Designing a nanobody against a WYL domain-containing protein

The target is a bacterial WYL domain-containing protein, possibly just one domain of it. Its site combines a strand edge, nearby strand residues and a helical stretch toward the end of the chain.

Target sequence: MSSSQHRHDRLAQRLTFIITQLFKGETLSLKGLAQEFNVSVRTLQRDFNERLIYLDLDYKAGCYWLAKSQRFFRTDKDILQFASMTSMVPFFPSLDRKLISVLLDSEEAPPYLIYHEAPQHSPSLFGAFAVLTQAIIDKRCIQFLYCDTTVKGIAPYKLIYFDGHWYFCGVKVRNKTIQVFYLKEMSDVFVTQHTFIKQQEVEQLIQQPQFIMALPHFHYIKTLMMSS

Starting nanobody, with binding loops called CDR1, CDR2 and CDR3: EVQLVESGGGTVQPGGSLRLSCEVSGTISIINFTGWDRQAPGKQRELVATIFRTGILKYADSVKGRFAISRDKDKNTVYLEMNNLKPEDTAVYYCDVFYFDRELGALGLSWGQGTQVTVSS

Predicted structure:
Amino acid sequence: MSSSQHRHDRLAQRLTFIITQLFKGETLSLKGLAQEFNVSVRTLQRDFNERLIYLDLDYKAGCYWLAKSQRFFRTDKDILQFASMTSMVPFFPSLDRKLISVLLDSEEAPPYLIYHEAPQHSPSLFGAFAVLTQAIIDKRCIQFLYCDTTVKGIAPYKLIYFDGHWYFCGVKVRNKTIQVFYLKEMSDVFVTQHTFIKQQEVEQLIQQPQFIMALPHFHYIKTLMMSS
Amino acid sequence: EVQLVESGGGTVQPGGSLRLSCEVSGTISIINFTGWDRQAPGKQRELVATIFRTGILKYADSVKGRFAISRDKDKNTVYLEMNNLKPEDTAVYYCDVFYFDRELGALGLSWGQGTQVTVSS
């Protein structure tokens, strides 16, 4: 090996380490790095100030770290939105920015223990779930196979998780009936070219407590009616 | 296919009474609940009264003690008795049914075209 190639290998290893640690959110000491890589502080200053000039770095007292503008940062609003979406908010008597930081502190065990049994997922569920999600966003009608029956002309409205099961809620365009399907039984989901305008009365009805609380009975009733 | 036909709406003076009827027809295997909701101009659709398969009744706070829901199993008809009517009860009233469609293996929620109730002096 030529000395030039050995030098390039050492430089590449050093820069890779620095970049990796910066994106993990670490603060890097010039003195510590100099010791670890057996190089001068001047060499590391060239690394940070010349070779890594495209990174937005903060510097203080011999240490570098990524500026907040360069970090992949979720806002408190984003975290609270996720907690609300996943129904975690009601588990806490209060949930504010201070409590969120406690939940996200990877260096200490959180003072909370929340237990849920995870739902069982079919491997094929990822495809249908993603397709339905996009169809709801795009407001495009769908068709699919359900329990060996082709279902057509459905305006997709909502994917609902309740009590261990995913449900798909849509409107049969022909007669404006709200229909609820057990997601596990859906296959061959096809998004058509037909669009629809979401009806506010449908949105309001599917959010009603009596509608939501009736969904677990669907599984029980289906099992009862299909056993003969 | 399920069809719902509401009737009994109309114009009444404050303090008056009306009885709404909803006839449910078509192929229904099991009814989970049936009931009434309403929508006033410029407002969101809101629950009024529900009768569950178990026989449990639920009412909106704004109508408790004034409205009564009932069902005639022989006629497949749902009733809403509305007493001591107030101007804020003015709305289109919709009958709905949440049922299991055995042929499809899915749930359905259907509602009718609505009946107008107007409470004016």

Numbering runs sequentially along each chain, not by an antibody scheme. Every swap is in the binder, and each design is built on and compared with the best design so far. All structures and binding effects here are computed; none is measured.

Problem: What does L104I in CDR3 do?

Solution: Computed binding stays about the same. Leucine and isoleucine both rest against the target's Phe181, which apparently accepts either branched hydrophobic shape. Leu104 stays.

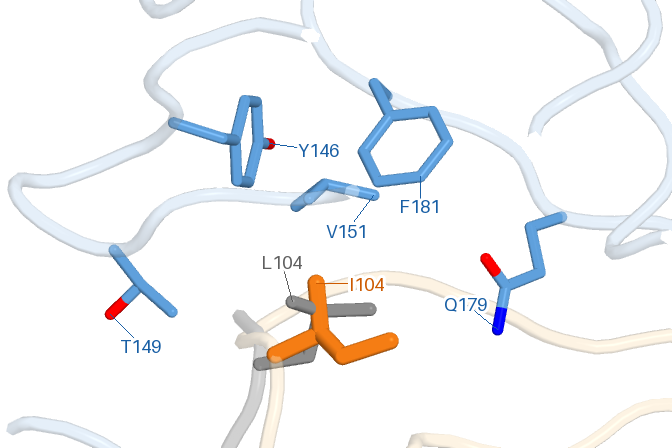
L104I near target Tyr146, Gln179 and Phe181, with the old side chain gray, the new one orange and target residues blue. In every panel, a dashed line is a polar contact in that particular model; only those that persist from model to model count as bonds in the text.

Problem: How does L109N in CDR3 fare?

Solution: Computed binding goes down sharply, and no reliable pose emerges. The binder's Leu109 makes a main-chain hydrogen bond with target Ile178 and nestles against Ile178 and Phe211. Polar asparagine probably suits that oily spot poorly, and the swap is dropped.

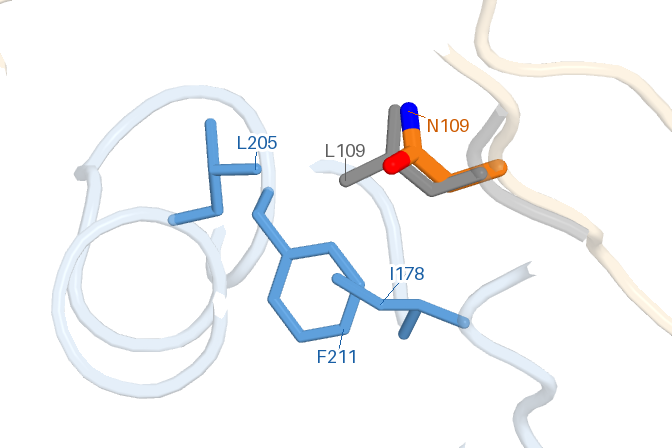
L109N laid onto the earlier pose, beside target Ile178, Leu205 and Phe211.

Problem: What follows from K58L in CDR2?

Solution: The predicted effect is positive. Lysine has no lasting target contact, whereas leucine lies against target Gln210, and the binder's Arg45 gains a backbone hydrogen bond with Gln208. A shorter, uncharged side chain may settle more readily here. K58L is carried forward.

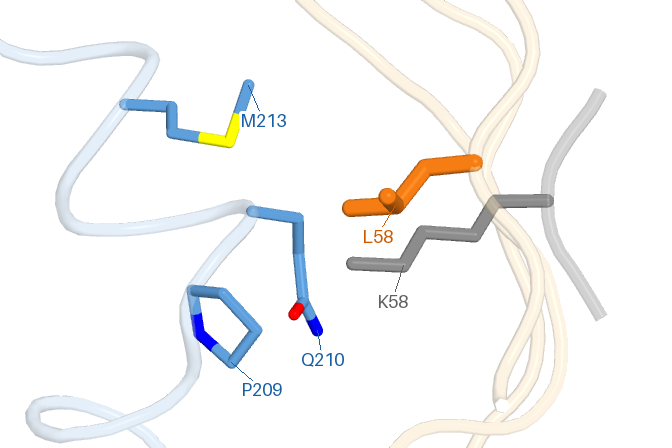
K58L beside target Pro209, Gln210 and Met213.

Problem: What if CDR3 takes Y99N, A106M and L109Y together?

Solution: The calculation strongly disfavors the set, which cannot be placed with confidence. Beforehand, the binder's Tyr99 grazes target Thr177, Ala106 meets Phe181, and Leu109 sits against Ile178 and Phe211. Tyrosine might crowd that last spot, but no single swap can be blamed. None is kept.

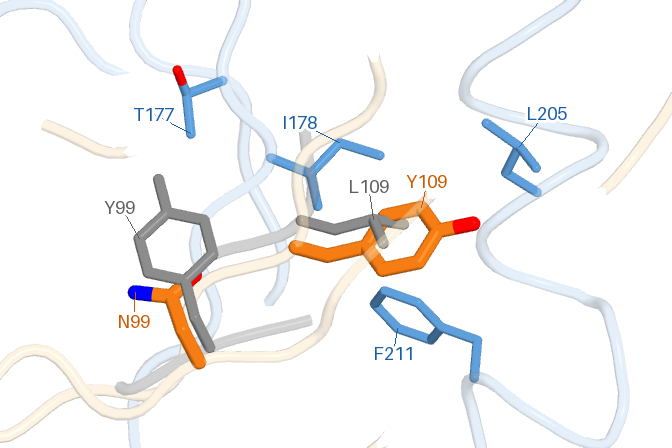
L109Y and Y99N near target Thr177, Ile178, Leu205 and Phe211.

Problem: What does F33Y in CDR1 bring?

Solution: Computed binding goes up. Both rings lie against target Gln210, Phe211 and Ala214, so the contacts do not explain the gain. Tyrosine's hydroxyl may suit a partly polar setting. F33Y joins the best design so far.

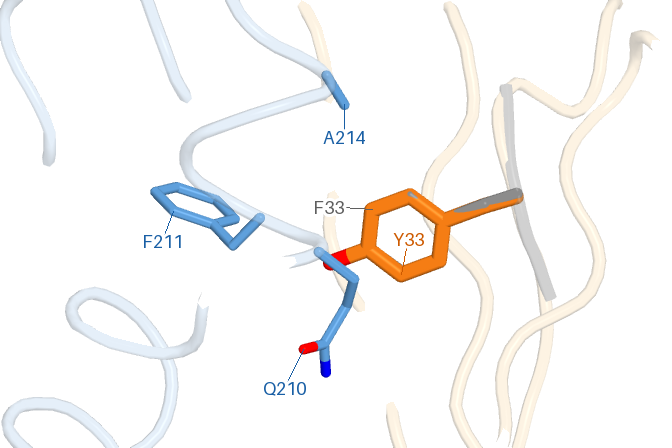
F33Y beside target Gln210, Phe211 and Ala214.

Problem: How does the calculation judge F100N in CDR3?

Solution: It is disfavored. Phenylalanine covers target Ile221, Lys222 and Met225, while asparagine only brushes Ile221 and Met225. The binder's Ile30 also loses Met225. This largely nonpolar helix face seems to need a broad hydrophobic partner, so Phe100 remains.

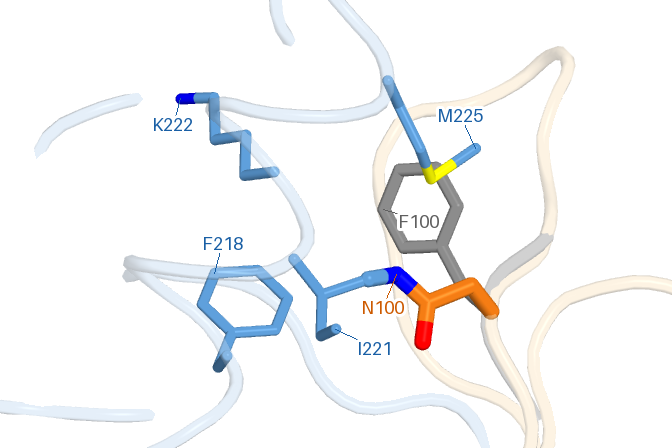
F100N near target Phe218, Ile221, Lys222 and Met225.

Problem: What happens with S110H in CDR3?

Solution: The predicted effect is neutral. Serine and histidine alike just skim target Thr177, so the ring appears to find little to engage. Ser110 stays.

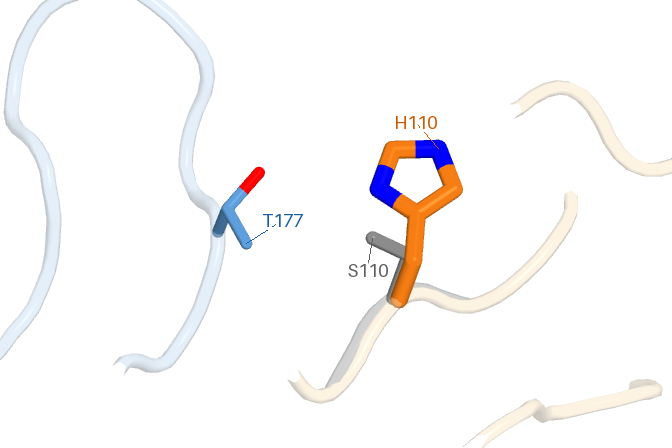
S110H beside target Thr177.

Problem: Where does L107R in CDR3 lead?

Solution: Computed binding goes down. Arginine keeps leucine's main-chain bond with target Val180 and its contact with Phe218, adding packing against Val180 and a hydrogen bond to the Leu215 backbone. However, the binder's Phe100 loses Ile221, and Arg102 loses Met225. Holding a charge among hydrophobic residues may cost more than the new bond repays. The swap is discarded.

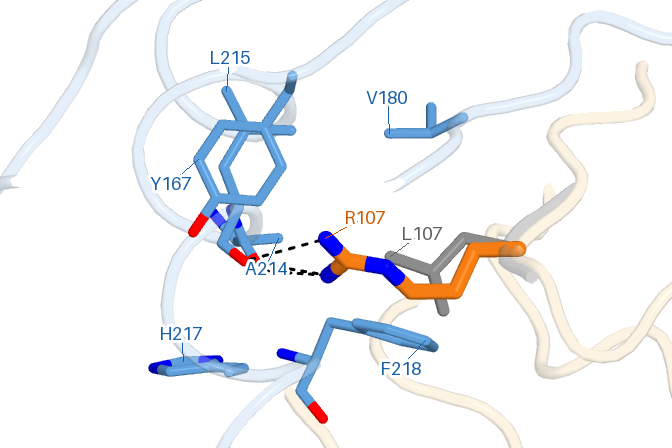
L107R among target Val180, Ala214, Leu215 and Phe218.

Problem: What about L107K at the same position?

Solution: The predicted effect is negative. Lysine preserves the contacts with target Val180 and Phe218 and hydrogen-bonds to the backbone of Ala214 and Leu215. With both positive side chains adding bonds yet faring worse, the cost of shielding a charge from water is a plausible shared cause. Leu107 is retained.

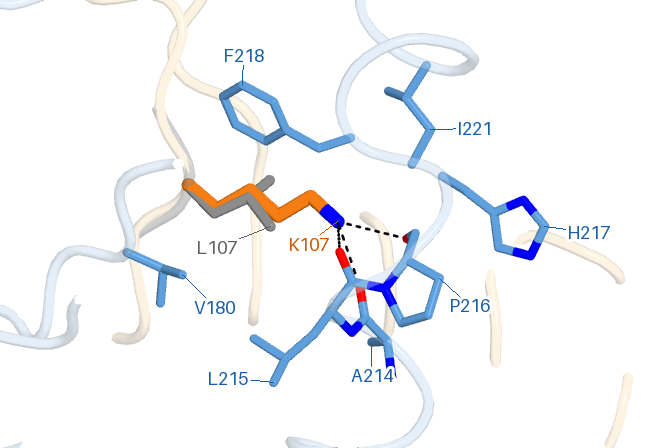
L107K among target Val180, Ala214, Leu215 and Phe218.

Problem: What comes of F52S in CDR2 with F98E and L107R in CDR3?

Solution: Computed binding falls steeply, leaving no dependable pose. The set removes the binder's ring against target Gln210, puts an acid where Phe98 meets Val180, Phe211 and Ala214, and repeats a swap already disfavored alone. Lost hydrophobic packing is a likely cause, though each swap's share is unknown. All are dropped.

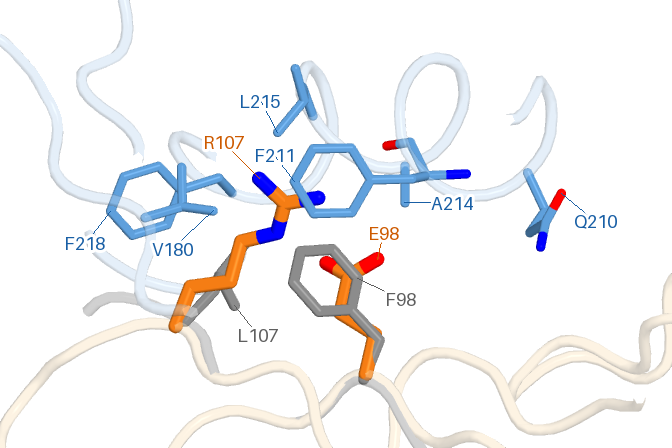
L107R and F98E laid onto the earlier pose, near target Val180, Phe211, Ala214 and Phe218.

Problem: How do R102D, E103R and L107K in CDR3 fare together?

Solution: The predicted effect is strongly negative. Lys107 bonds to the backbone of target Ala214, Leu215 and Pro216, but binder positions 102 and 30 both lose Met225. Position 103 has no stable target contact with either charge. The drop exceeds that of L107K alone, suggesting that one or both charge reversals add to it. The set is discarded.

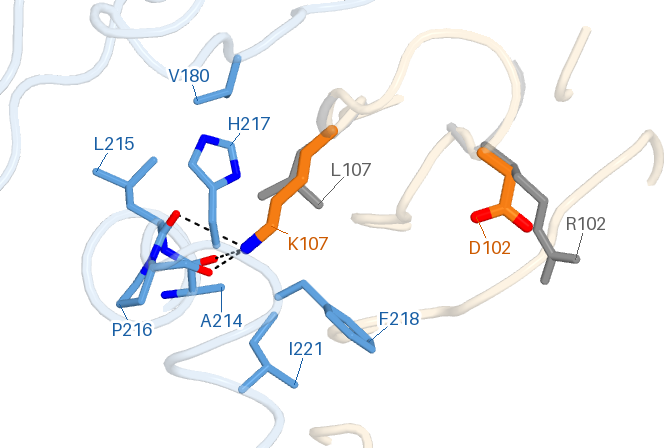
L107K and R102D, with target Val180, Ala214, Leu215, Pro216 and Phe218.

Problem: What results from N32T and Y33H in CDR1 with F98L in CDR3?

Solution: This design is heavily disfavored by the calculation. Thr32 only grazes target Ile221, where asparagine packed. His33 keeps Gln210 but loses Phe211 and Ala214, and Leu98 keeps Phe211 but loses Val180 and Ala214. The binder's Leu107 and Leu109 pick up Val180 and Leu205, respectively, apparently too little to offset the thinner packing. None of these swaps survives.

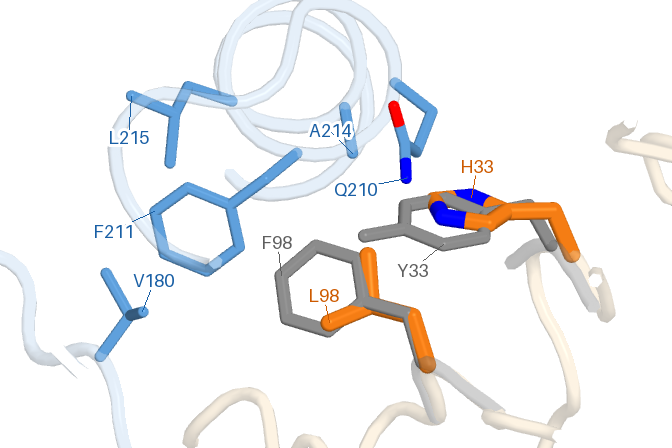
F98L and Y33H near target Val180, Gln210, Phe211 and Ala214.

Problem: What does G108P do to CDR3?

Solution: Computed binding goes far down, with no trustworthy pose. Glycine lightly touches target Thr177, Ile178 and Gln179, but its binder neighbors Leu107 and Leu109 both pair with that strand. Proline restricts the backbone and lacks an amide hydrogen, so it probably disrupts the pairing. It is not adopted.

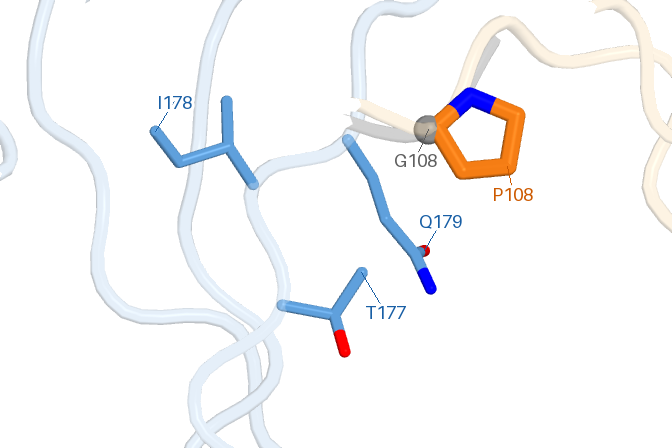
G108P alongside target Thr177, Ile178 and Gln179.

Problem: What if CDR3 receives F98M, Y99W and G108A?

Solution: The calculation favors this design. Met98 keeps target Phe211 and Ala214 but gives up Val180. Trp99 and Ala108 touch the target strand as lightly as their predecessors. The contacts leave the gain unexplained, and no one swap can take the credit. All three are carried forward.

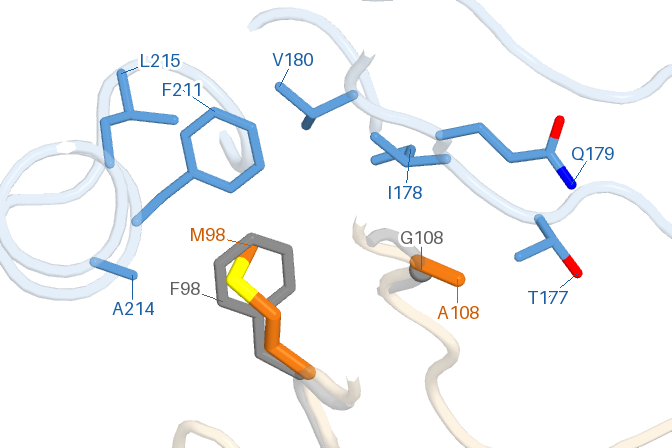
F98M and G108A near target Thr177, Ile178, Gln179, Val180, Phe211 and Ala214.

Problem: How does L104I in CDR3 fare on this background?

Solution: Computed binding is essentially unchanged. Isoleucine still meets target Phe181, although the binder's Gly105 loses its backbone hydrogen bond with Tyr146, which suggests that bond contributes little. Leu104 stays.

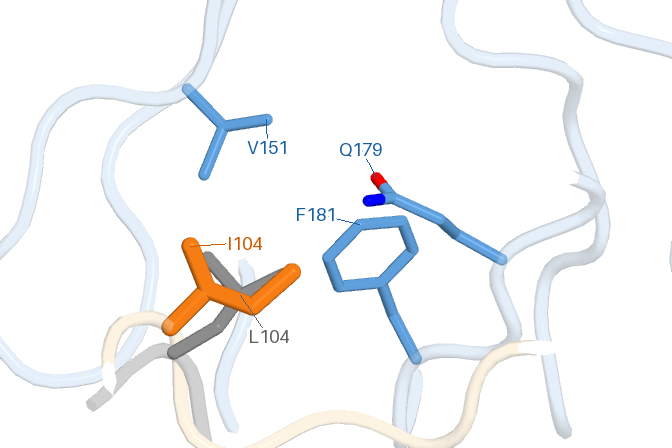
L104I beside target Val151, Gln179 and Phe181.

Problem: What is the effect of N32Q in CDR1 with R102D and L104I in CDR3?

Solution: The calculation shows no clear preference. Where asparagine now makes only glancing contact, Gln32 leans on target His217 and Ile221 and hydrogen-bonds to the Ala214 backbone. Asp102 retains Met225, while Ile104 loosens on Phe181. These changes may cancel or simply be small. The best design so far stands.

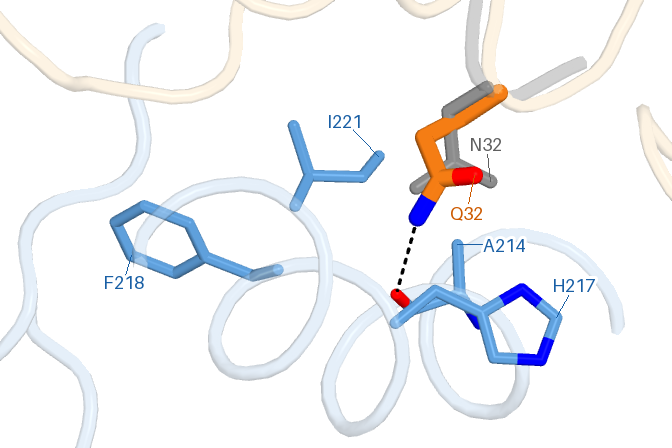
N32Q near target Ala214, His217, Phe218 and Ile221.

The overall best design carries F33Y, K58L, F98M, Y99W and G108A. Its computed binding is far above the start's, and its interface is predicted with confidence.

Final sequence: EVQLVESGGGTVQPGGSLRLSCEVSGTISIINYTGWDRQAPGKQRELVATIFRTGILLYADSVKGRFAISRDKDKNTVYLEMNNLKPEDTAVYYCDVMWFDRELGALALSWGQGTQVTVSS

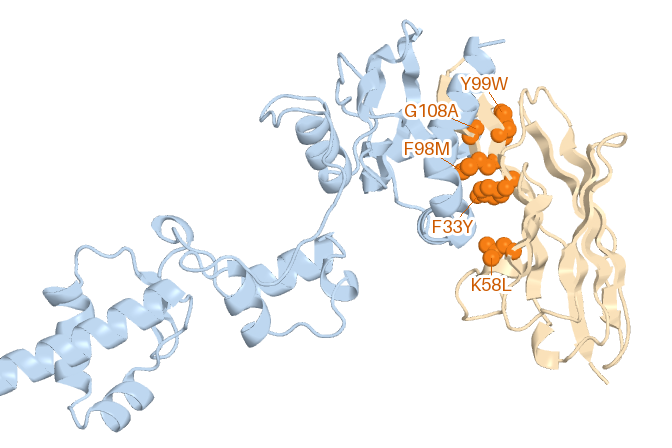
The final complex, with the target pale blue, the binder pale orange and side chains that differ from the start as orange spheres.

The predictions favor a binder that pairs with the target's strand edge and covers the neighboring hydrophobic surface. Leucines at binder positions 107 and 109 do both, bonding to the main chain of target Val180 and Ile178 while resting against Phe218 and Phe211. Glycine or alanine fits between them.

On the target's helices, the calculation favors phenylalanine at binder position 100 over Ile221 and Met225, tyrosine at 33 against Gln210, Phe211 and Ala214, and leucine at 58 beside Gln210. Position 98 accommodates phenylalanine or, with its accompanying swaps, methionine. The binder's framework residues Arg45 and Trp111 also meet the target, around Glu201 to Gln208, but remain untested. Positions 104 and 110 tolerate the swaps tried.

The predictions argue against positive charge at binder position 107, proline at 108, asparagine at 100 or 109, and shrinking the side chains at 33 and 98 together. Extra hydrogen bonds alone do not reliably raise computed binding here.